Researcher: What surface does this minibinder cover on its target, a DUF4375 domain-containing protein from Flavobacterium?

The target sequence is: MKYSLFIFLFLWPLWGWGQAQPKKKKTPNTTTTAAHSEKSKLPDEIDRTLKLKLAVIQYFVAQPDDKGETLFWQTKGKLTFGIVNYTEAQNPVFKELFIKQYHEMYKEYILMISQGDVAATTTFMQLLVRHELEYRALLTPEQLTLYRNAFQTMETSNRQTYDSYTGLFFSDSLLQAYQNGFR

The starting binder is: SDEILEELLEFFEDNLPQVISILIFIMSEDGNKGDFPNREELKEELEKSMRESIEELKRRLKR

Computed backbone of the complex, before any changes:
Amino acid sequence: MKYSLFIFLFLWPLWGWGQAQPKKKKTPNTTTTAAHSEKSKLPDEIDRTLKLKLAVIQYFVAQPDDKGETLFWQTKGKLTFGIVNYTEAQNPVFKELFIKQYHEMYKEYILMISQGDVAATTTFMQLLVRHELEYRALLTPEQLTLYRNAFQTMETSNRQTYDSYTGLFFSDSLLQAYQNGFR
Amino acid sequence: SDEILEELLEFFEDNLPQVISILIFIMSEDGNKGDFPNREELKEELEKSMRESIEELKRRLKR
């Protein structure tokens, strides 16, 4: 039985490359970052992208039963396939990694929102960085090049698509910014 | 303290259209195989789910 993953690849170019600029209404309150920055010690781009990632994570965590885990690994797996075209042999390796990372992220997300302090937030950010490095370690050198090039292209030519992928992934520039934010 | 949860809730409420747009983008490849008119149904489901999440987190703040 063929999986629908090949059908989803046909939709990829329409979504990833068609937008040159994010619309203003996609960020309906740009003064929100200014109003919140007096309470936040994080650089604005780290703070903004972390909150986007947390919104996406909250959606998965709030799903009933094991639906959140299933949606997470399936969604990240499909997006990964669209970028790096991984093999059937790699599919179960990505699935196993994403399931493990979902449970680690779920646990630390719950701790962060229940404790609500800077140390818990820093620990969560460090987890997200570790997860990205673990993910990149599964990519072949060629796949890593495809991955990095896709994000470089999105970052310069399609902010809306870049922000959407930032919910689950890191560009090189963002990963470096997060890593430097721990110093 | 509840400061981080309060900031997160303000972000979710202030930026809900962007959050929903992101979720539609990442989720539509998962379940909408060639039927893009169902995009509005997906949007409504995501909005409901995220608003329920916001209300649950608000109840947590009262604790």
């Amino acid at each position: 039985m063929k999986y629908s993953l090949f059908i989803f690849l046909f939709l990829w170019p329409l979504w990833g490359w068609g937008q040159a600029q994010p619309k203003k209404k996609k960020t309906p309150n740009t003064t929100t970052t200014a109003a919140h920055s007096e309470k936040s010690k994080l650089p604005d781009e780290i703070d903004r992208t972390l909150k986007l990632k947390l919104a996406v994570i909250q959606y998965f965590v709030a799903q009933p039963d094991d639906k959140g885990e299933t949606l997470f690994w399936q969604t990240k797996g499909k997006l990964t396939f669209g970028i790096v075209n991984y093999t059937e042999a790699q599919n179960p390796v990505f699935k196993e990694l994403f399931i493990k990372q979902y449970h680690e992220m779920y646990k630390e997300y719950i701790l962060m929102i229940s404790q609500g302090d800077v140390a818990a937030t820093t620990t969560f950010m460090q987890l997200l960085v570790r997860h990205e490095l673990e993910y990149r370690a599964l990519l072949t050198p060629e796949q890593l090049t495809l991955y990095r090039n896709a994000f470089q292209t999105m970052e310069t030519s399609n902010r809306q698509t870049y922000d959407s992928y930032t919910g689950l992934f890191f560009s090189d520039s963002l990963l470096q910014a997060y890593q430097n934010g721990f110093r | 303290s509840d400061e981080i949860l309060e900031e997160l809730l303000e972000f979710f409420e202030d930026n809900l259209p962007q959050v929903i747009s992101i979720l539609i983008f990442i989720m539509s490849e998962d379940g909408n195989k060639g039927d893009f008119p169902n995009r509005e149904e997906l949007k409504e489901e995501l909005e409901k789910s995220m608003r329920e999440s916001i209300e649950e987190l608000k109840r947590r703040l009262k604790r």

Modeller: A largely helical face, where the target's Leu52, Ala55, Val56 and Tyr59 lie among polar residues such as Lys51 and Gln58. The binder's first helix makes most of the contact, and its second adds the rest. All structures and outcomes here are computed, not measured.

Researcher: The first trial makes three binder swaps: E10Q, S21D and F25L. What happens?

Modeller: Glu10 has no lasting contact, Ser21 grazes target Gln160, and Phe25 rests on target Thr161, Ser164 and Tyr165. The variant is predicted to bind far worse. Leu25 loses Thr161 and the binder shifts, but no single swap can be blamed.

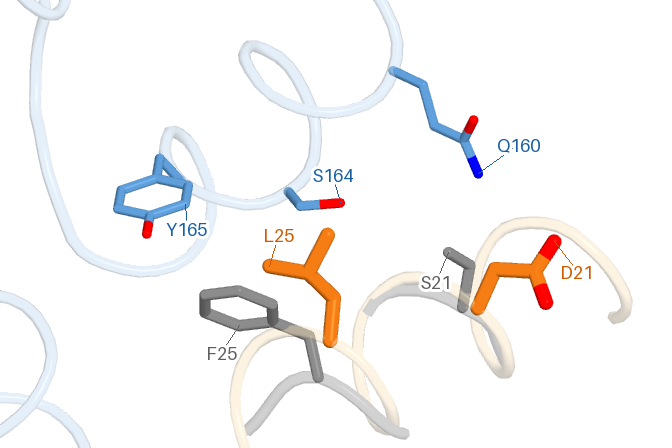
F25L and S21D near Gln160, Ser164 and Tyr165, with old side chains gray, new ones orange and target residues blue. The close-ups each come from a single predicted structure, whose polar contacts are dashed; a bond that most other predictions lack is treated as absent in the text.

Researcher: What about I4V, F12G and I26P?

Modeller: Ile4 brushes the target around Gly116, Phe12 covers Leu54, Ala55 and Gln58, and Ile26 meets Thr75 and Leu79. This set is computed to be highly unfavorable, with no reliable placement of the binder. Glycine and proline both tend to destabilize helices, which may contribute.

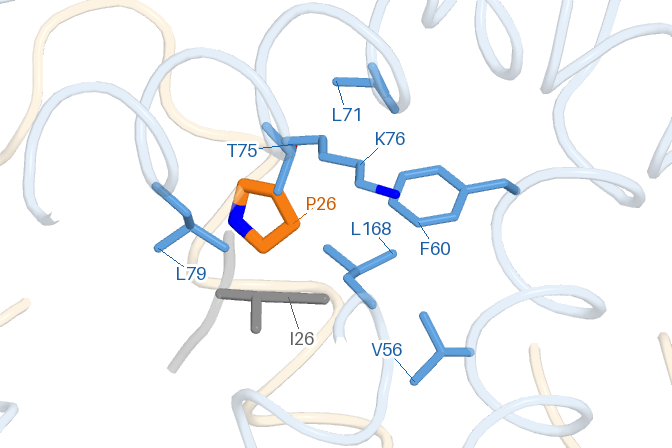
I26P overlaid on the earlier pose, near target Val56, Thr75 and Leu79.

Researcher: And Q18Y alone?

Modeller: Gln18 lies against target Leu52. The variant is predicted to bind better and becomes the running best. Tyr18 keeps Leu52, reaches Gln160 and Asp163, and hydrogen-bonds to Asp163. A ring with a polar tip probably suits this border between greasy and polar surface.

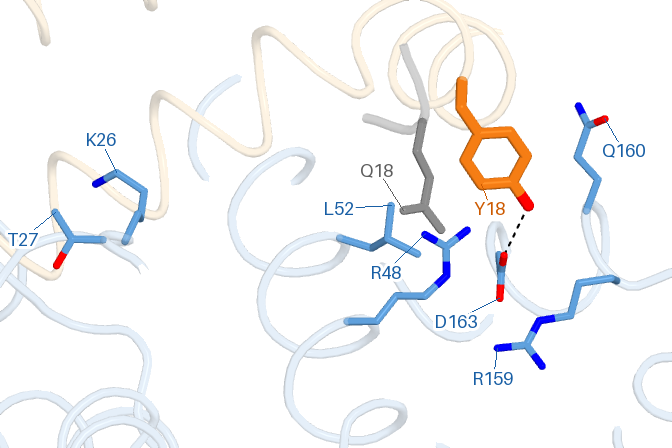
Q18Y with target Leu52, Gln160 and Asp163.

Researcher: With Tyr18 carried forward, what do L23I, I26L and D30V do?

Modeller: Leu23 sits on target Val56 and Tyr59, Ile26 on Val56, Thr75, Leu79 and Ser164, and loop residue Asp30 has no stable partner. Together the swaps are computed to be strongly unfavorable. Ile23 loses Val56, Leu26 trades Thr75 and Leu79 for Leu168, and Val30 finds Gln74 and Thr75. This trial alone cannot separate their effects.

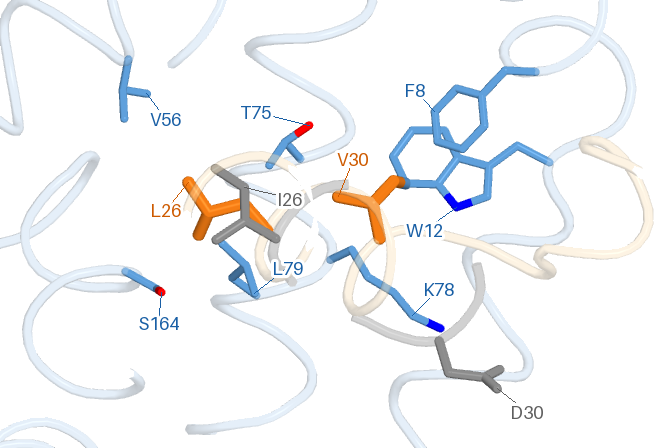
I26L and D30V near target Val56, Thr75 and Leu79.

Researcher: Suppose I26L comes with F25E and S53F.

Modeller: Phe25 and Ile26 start with the contacts already described, and Ser53, on the second helix, hydrogen-bonds to target Gln58. Predicted binding is about level with the running best, which stays. Glu25 loses Tyr165 but hydrogen-bonds to Gln160 and Thr161, Leu26 stays on nonpolar neighbors, and Phe53 leans on Gln58. Gains and losses may cancel.

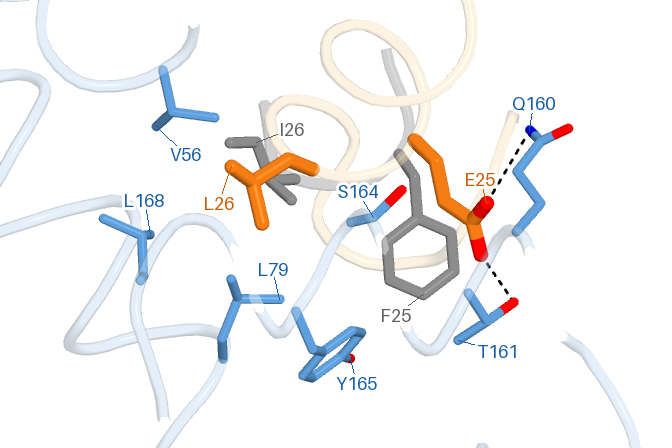
I26L and F25E with target Val56, Gln160, Thr161 and Leu168.

Researcher: What does S53F do by itself?

Modeller: It replaces the serine bonded to target Gln58, and is computed to be roughly neutral. The ring still touches Gln58, and binder Arg60 gains a hydrogen bond to the backbone of target Ile113. The serine's bond appears dispensable.

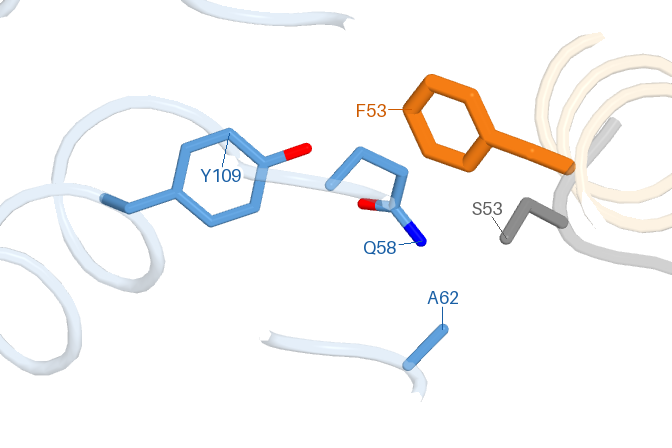
S53F beside target Gln58, Ala62 and Tyr109.

Researcher: How do L8M, F11Y and S53Q fare?

Modeller: Leu8 contacts target Leu54, Phe11 lies across Lys51 and Leu52, and Ser53 meets Gln58. The trio is predicted to bind worse. Yet Met8 adds Tyr109 and Ile113, Tyr11 adds Ala55, and Gln53 adds Ala62. The binder shifts and sheds contacts elsewhere, including Phe12's with target Leu54, which may outweigh the additions.

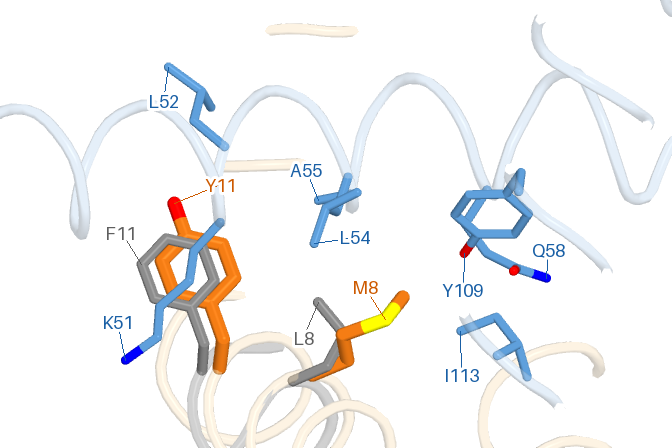
L8M and F11Y with target Lys51, Leu52, Leu54 and Ile113.

Researcher: What about L23I on its own?

Modeller: Leu23 nestles against target Val56 and Tyr59. Its isomer is predicted to bind far worse. Ile23 touches both residues, but the binder moves, and Tyr18 and Ser49 part from target Leu52 and Tyr59 respectively. Isoleucine branches closer to the backbone, so I infer that shape matters here. This swap could also account for the fourth trial.

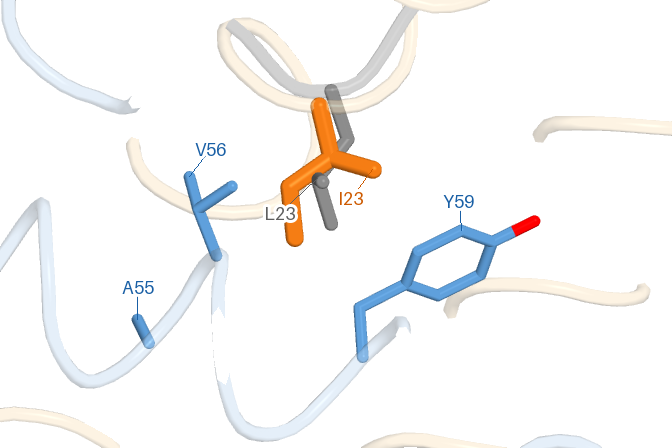
L23I with target Ala55, Val56 and Tyr59.

Researcher: One helical turn along, what does M27I do?

Modeller: Met27 reaches target Tyr59, Phe60 and Leu71. Predicted binding hardly changes. Ile27 retains only Tyr59 of those, while its backbone hydrogen-bonds to Lys78. Methionine's long reach seems optional.

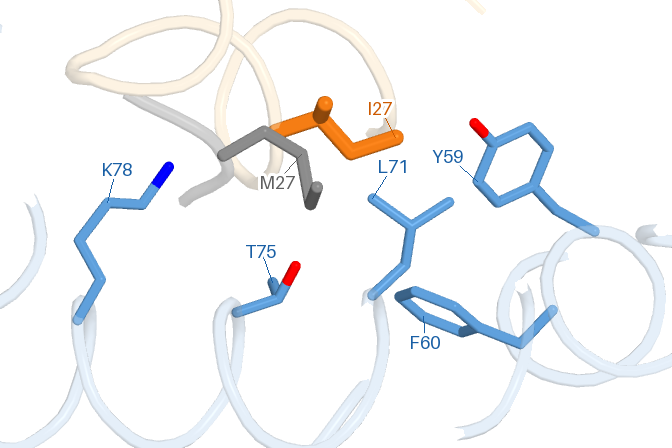
M27I near target Tyr59, Phe60, Leu71 and Lys78.

Researcher: And L23A?

Modeller: That cuts the leucine on target Val56 and Tyr59 down to a methyl group. It is computed to be very unfavorable, and the binder has no dependable pose. Alanine suits helices, so lost hydrophobic packing is the likelier cause.

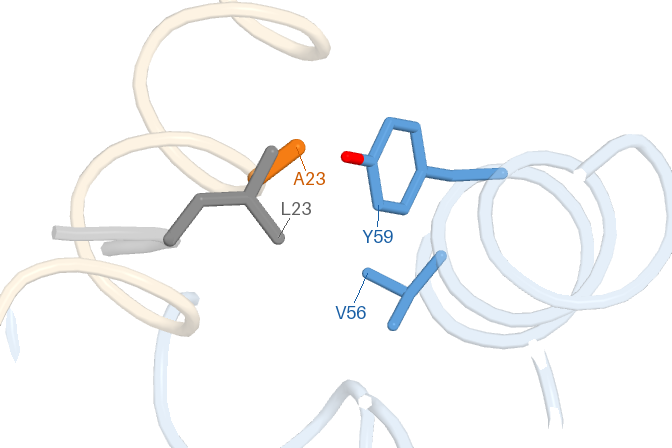
L23A with target Val56 and Tyr59.

Researcher: Does D30V alone make a difference?

Modeller: Asp30 has no persistent target partner in the running best. The swap is computed to be about neutral. Val30 touches target Thr75, but binder Ser49 loses a hydrogen bond to target Gln63, perhaps offsetting it.

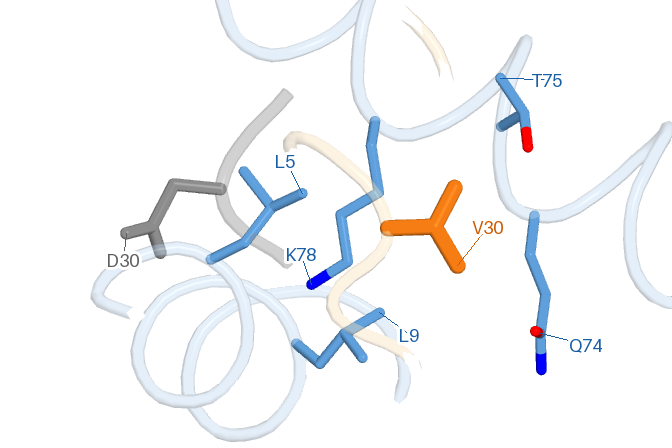
D30V near target Gln74, Thr75 and Lys78.

Researcher: What about D2L, near the binder's N-terminus?

Modeller: Asp2 likewise holds no regular contact. The variant is predicted to bind about as well as the running best. Leu2 only skims target Gly116, probably burying too little surface to matter.

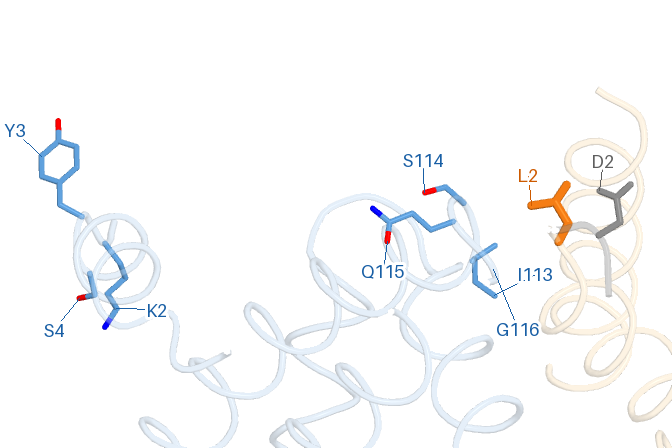
D2L near target Gln115 and Gly116.

Researcher: Next come L5F, E6D and E7V.

Modeller: Leu5 and Glu6 make no sustained contact, while Glu7 forms a salt bridge with target Lys51, close to the like-charged Asp47. Binding is predicted to be much worse. Phe5 gains Ile113, Asp6 stays unengaged, and Val7 touches Lys51 but cannot pair with its charge. The lost bridge is a plausible cause, though valine and aspartate are also poor helix formers.

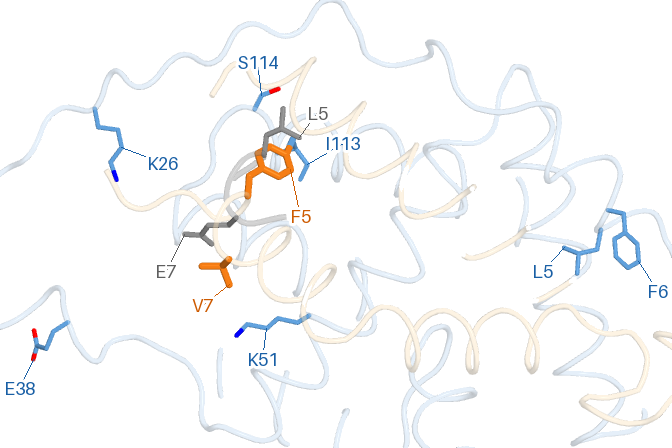
E7V and L5F with target Lys51 and Ile113.

Researcher: And S1T, E6M and S53A?

Modeller: Ser1 makes backbone hydrogen bonds with target Gln115 and Gly116, Glu6 is free, and Ser53 bonds to Gln58. The combination is computed to be unfavorable. Thr1 keeps only the Gly116 bond, Met6 finds no partner, and Ala53 leaves Gln58 for target Ile7. Since Phe53 also lacks the Gln58 bond at no evident cost, that loss alone is a poor explanation.

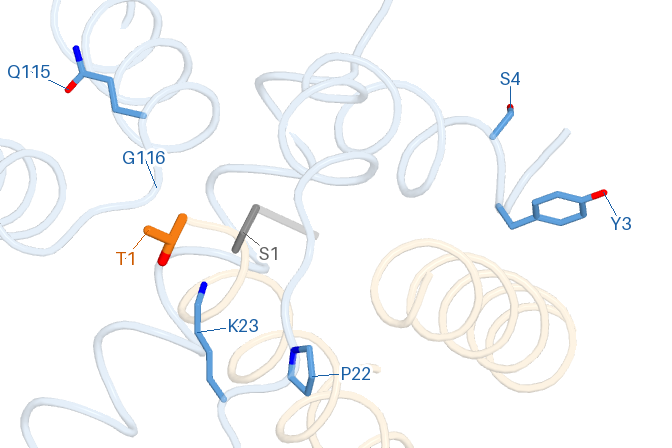
S1T near target Gln115 and Gly116.

Researcher: What happens with I26D?

Modeller: Ile26 sits among target Val56, Thr75, Leu79 and Ser164. Aspartate there is predicted to bind worse. It gains a backbone hydrogen bond to Lys78 but loses Val56 and Thr75. A short, charged side chain probably fits this largely nonpolar patch poorly.

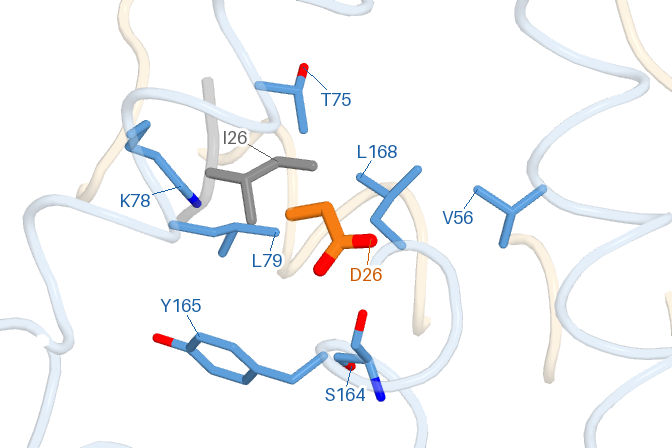
I26D with target Val56, Thr75, Lys78 and Leu79.

Researcher: How about F11A, L23P and S53I?

Modeller: Phe11 covers target Lys51 and Leu52, Leu23 covers Val56 and Tyr59, and Ser53 meets Gln58. The result is computed to be severely unfavorable, with no trustworthy complex. Proline both removes the leucine and disrupts the helix backbone, which could suffice, although the swaps are not separated.

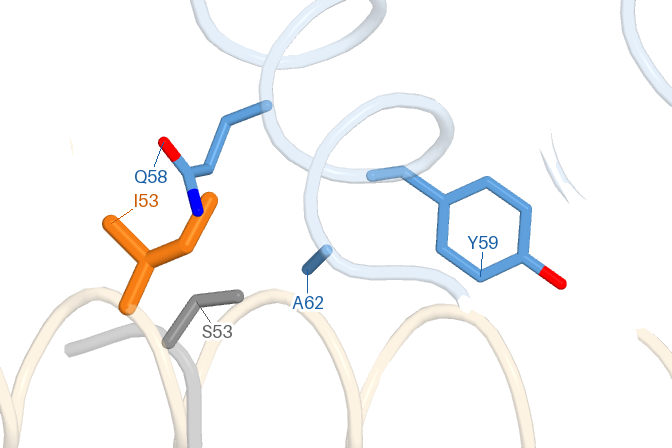
S53I overlaid on the earlier pose, near target Gln58, Tyr59 and Ala62.

Researcher: And F11L, L23M and M50H?

Modeller: Phe11 and Leu23 start from those same contacts, and Met50 lies against target Tyr59. This variant is predicted to bind far worse, and its placement is uncertain. Two binder residues on Tyr59 change at once, which may matter, but no swap can be singled out.

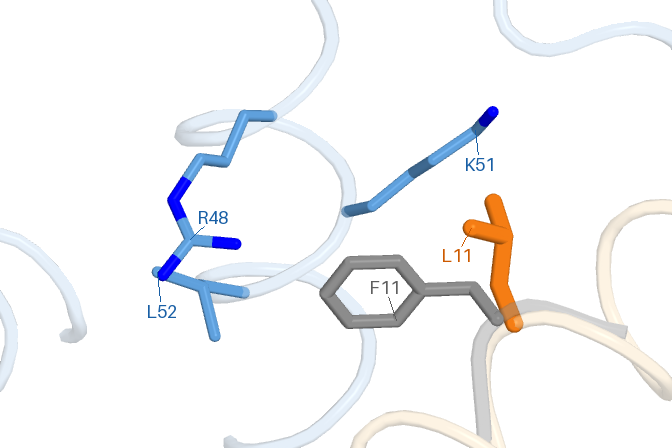
F11L overlaid on the earlier pose, near target Arg48, Lys51 and Leu52.

Researcher: What do I22V, M27L and L46I give?

Modeller: Ile22 touches target Leu52, Asp163 and Ser164, Met27 touches Tyr59, Phe60 and Leu71, and Leu46 touches Tyr59. The set is computed to be favorable and becomes the running best. Val22 drops Asp163, Leu27 drops Leu71, and Ile46 keeps Tyr59. The binder shifts, and its Glu45 now contacts and hydrogen-bonds to target Tyr59. Better seating around that ring may explain the gain, which belongs to the three swaps together.

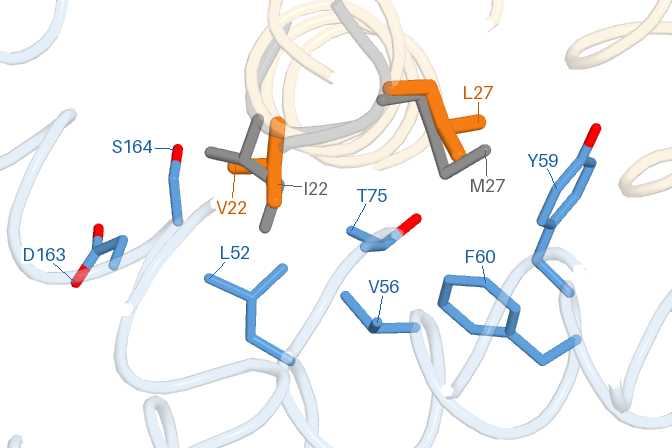
I22V and M27L with target Leu52, Tyr59, Phe60 and Ser164.

Researcher: Which design is best overall?

Modeller: That one, carrying Q18Y, I22V, M27L and L46I. It is predicted to bind far better than the start, with a confidently modelled interface.

Its sequence is: SDEILEELLEFFEDNLPYVISVLIFILSEDGNKGDFPNREELKEEIEKSMRESIEELKRRLKR

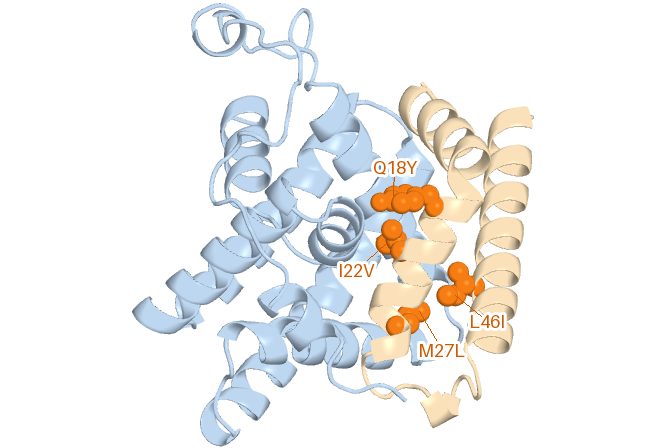
The final complex, with the target pale blue, the binder pale orange and the changed side chains as orange spheres.

Researcher: So what does this target want from a binder?

Modeller: The predictions favor leucine at binder position 23, against target Val56 and Tyr59, and tyrosine at 18, bonding to target Asp163. They favor a bulky nonpolar residue at 26, and the combination of Val22, Leu27 and Ile46, with both helices gathered around target Tyr59. The best design also keeps Phe11, Phe12, Met50 and Glu7's salt bridge to target Lys51, though none is tested alone. Binder positions 2, 30 and 53 each tolerate a hydrophobic replacement without gain. The predictions argue against isoleucine or alanine at 23, aspartate at 26 and, less certainly, proline or glycine within the first helix.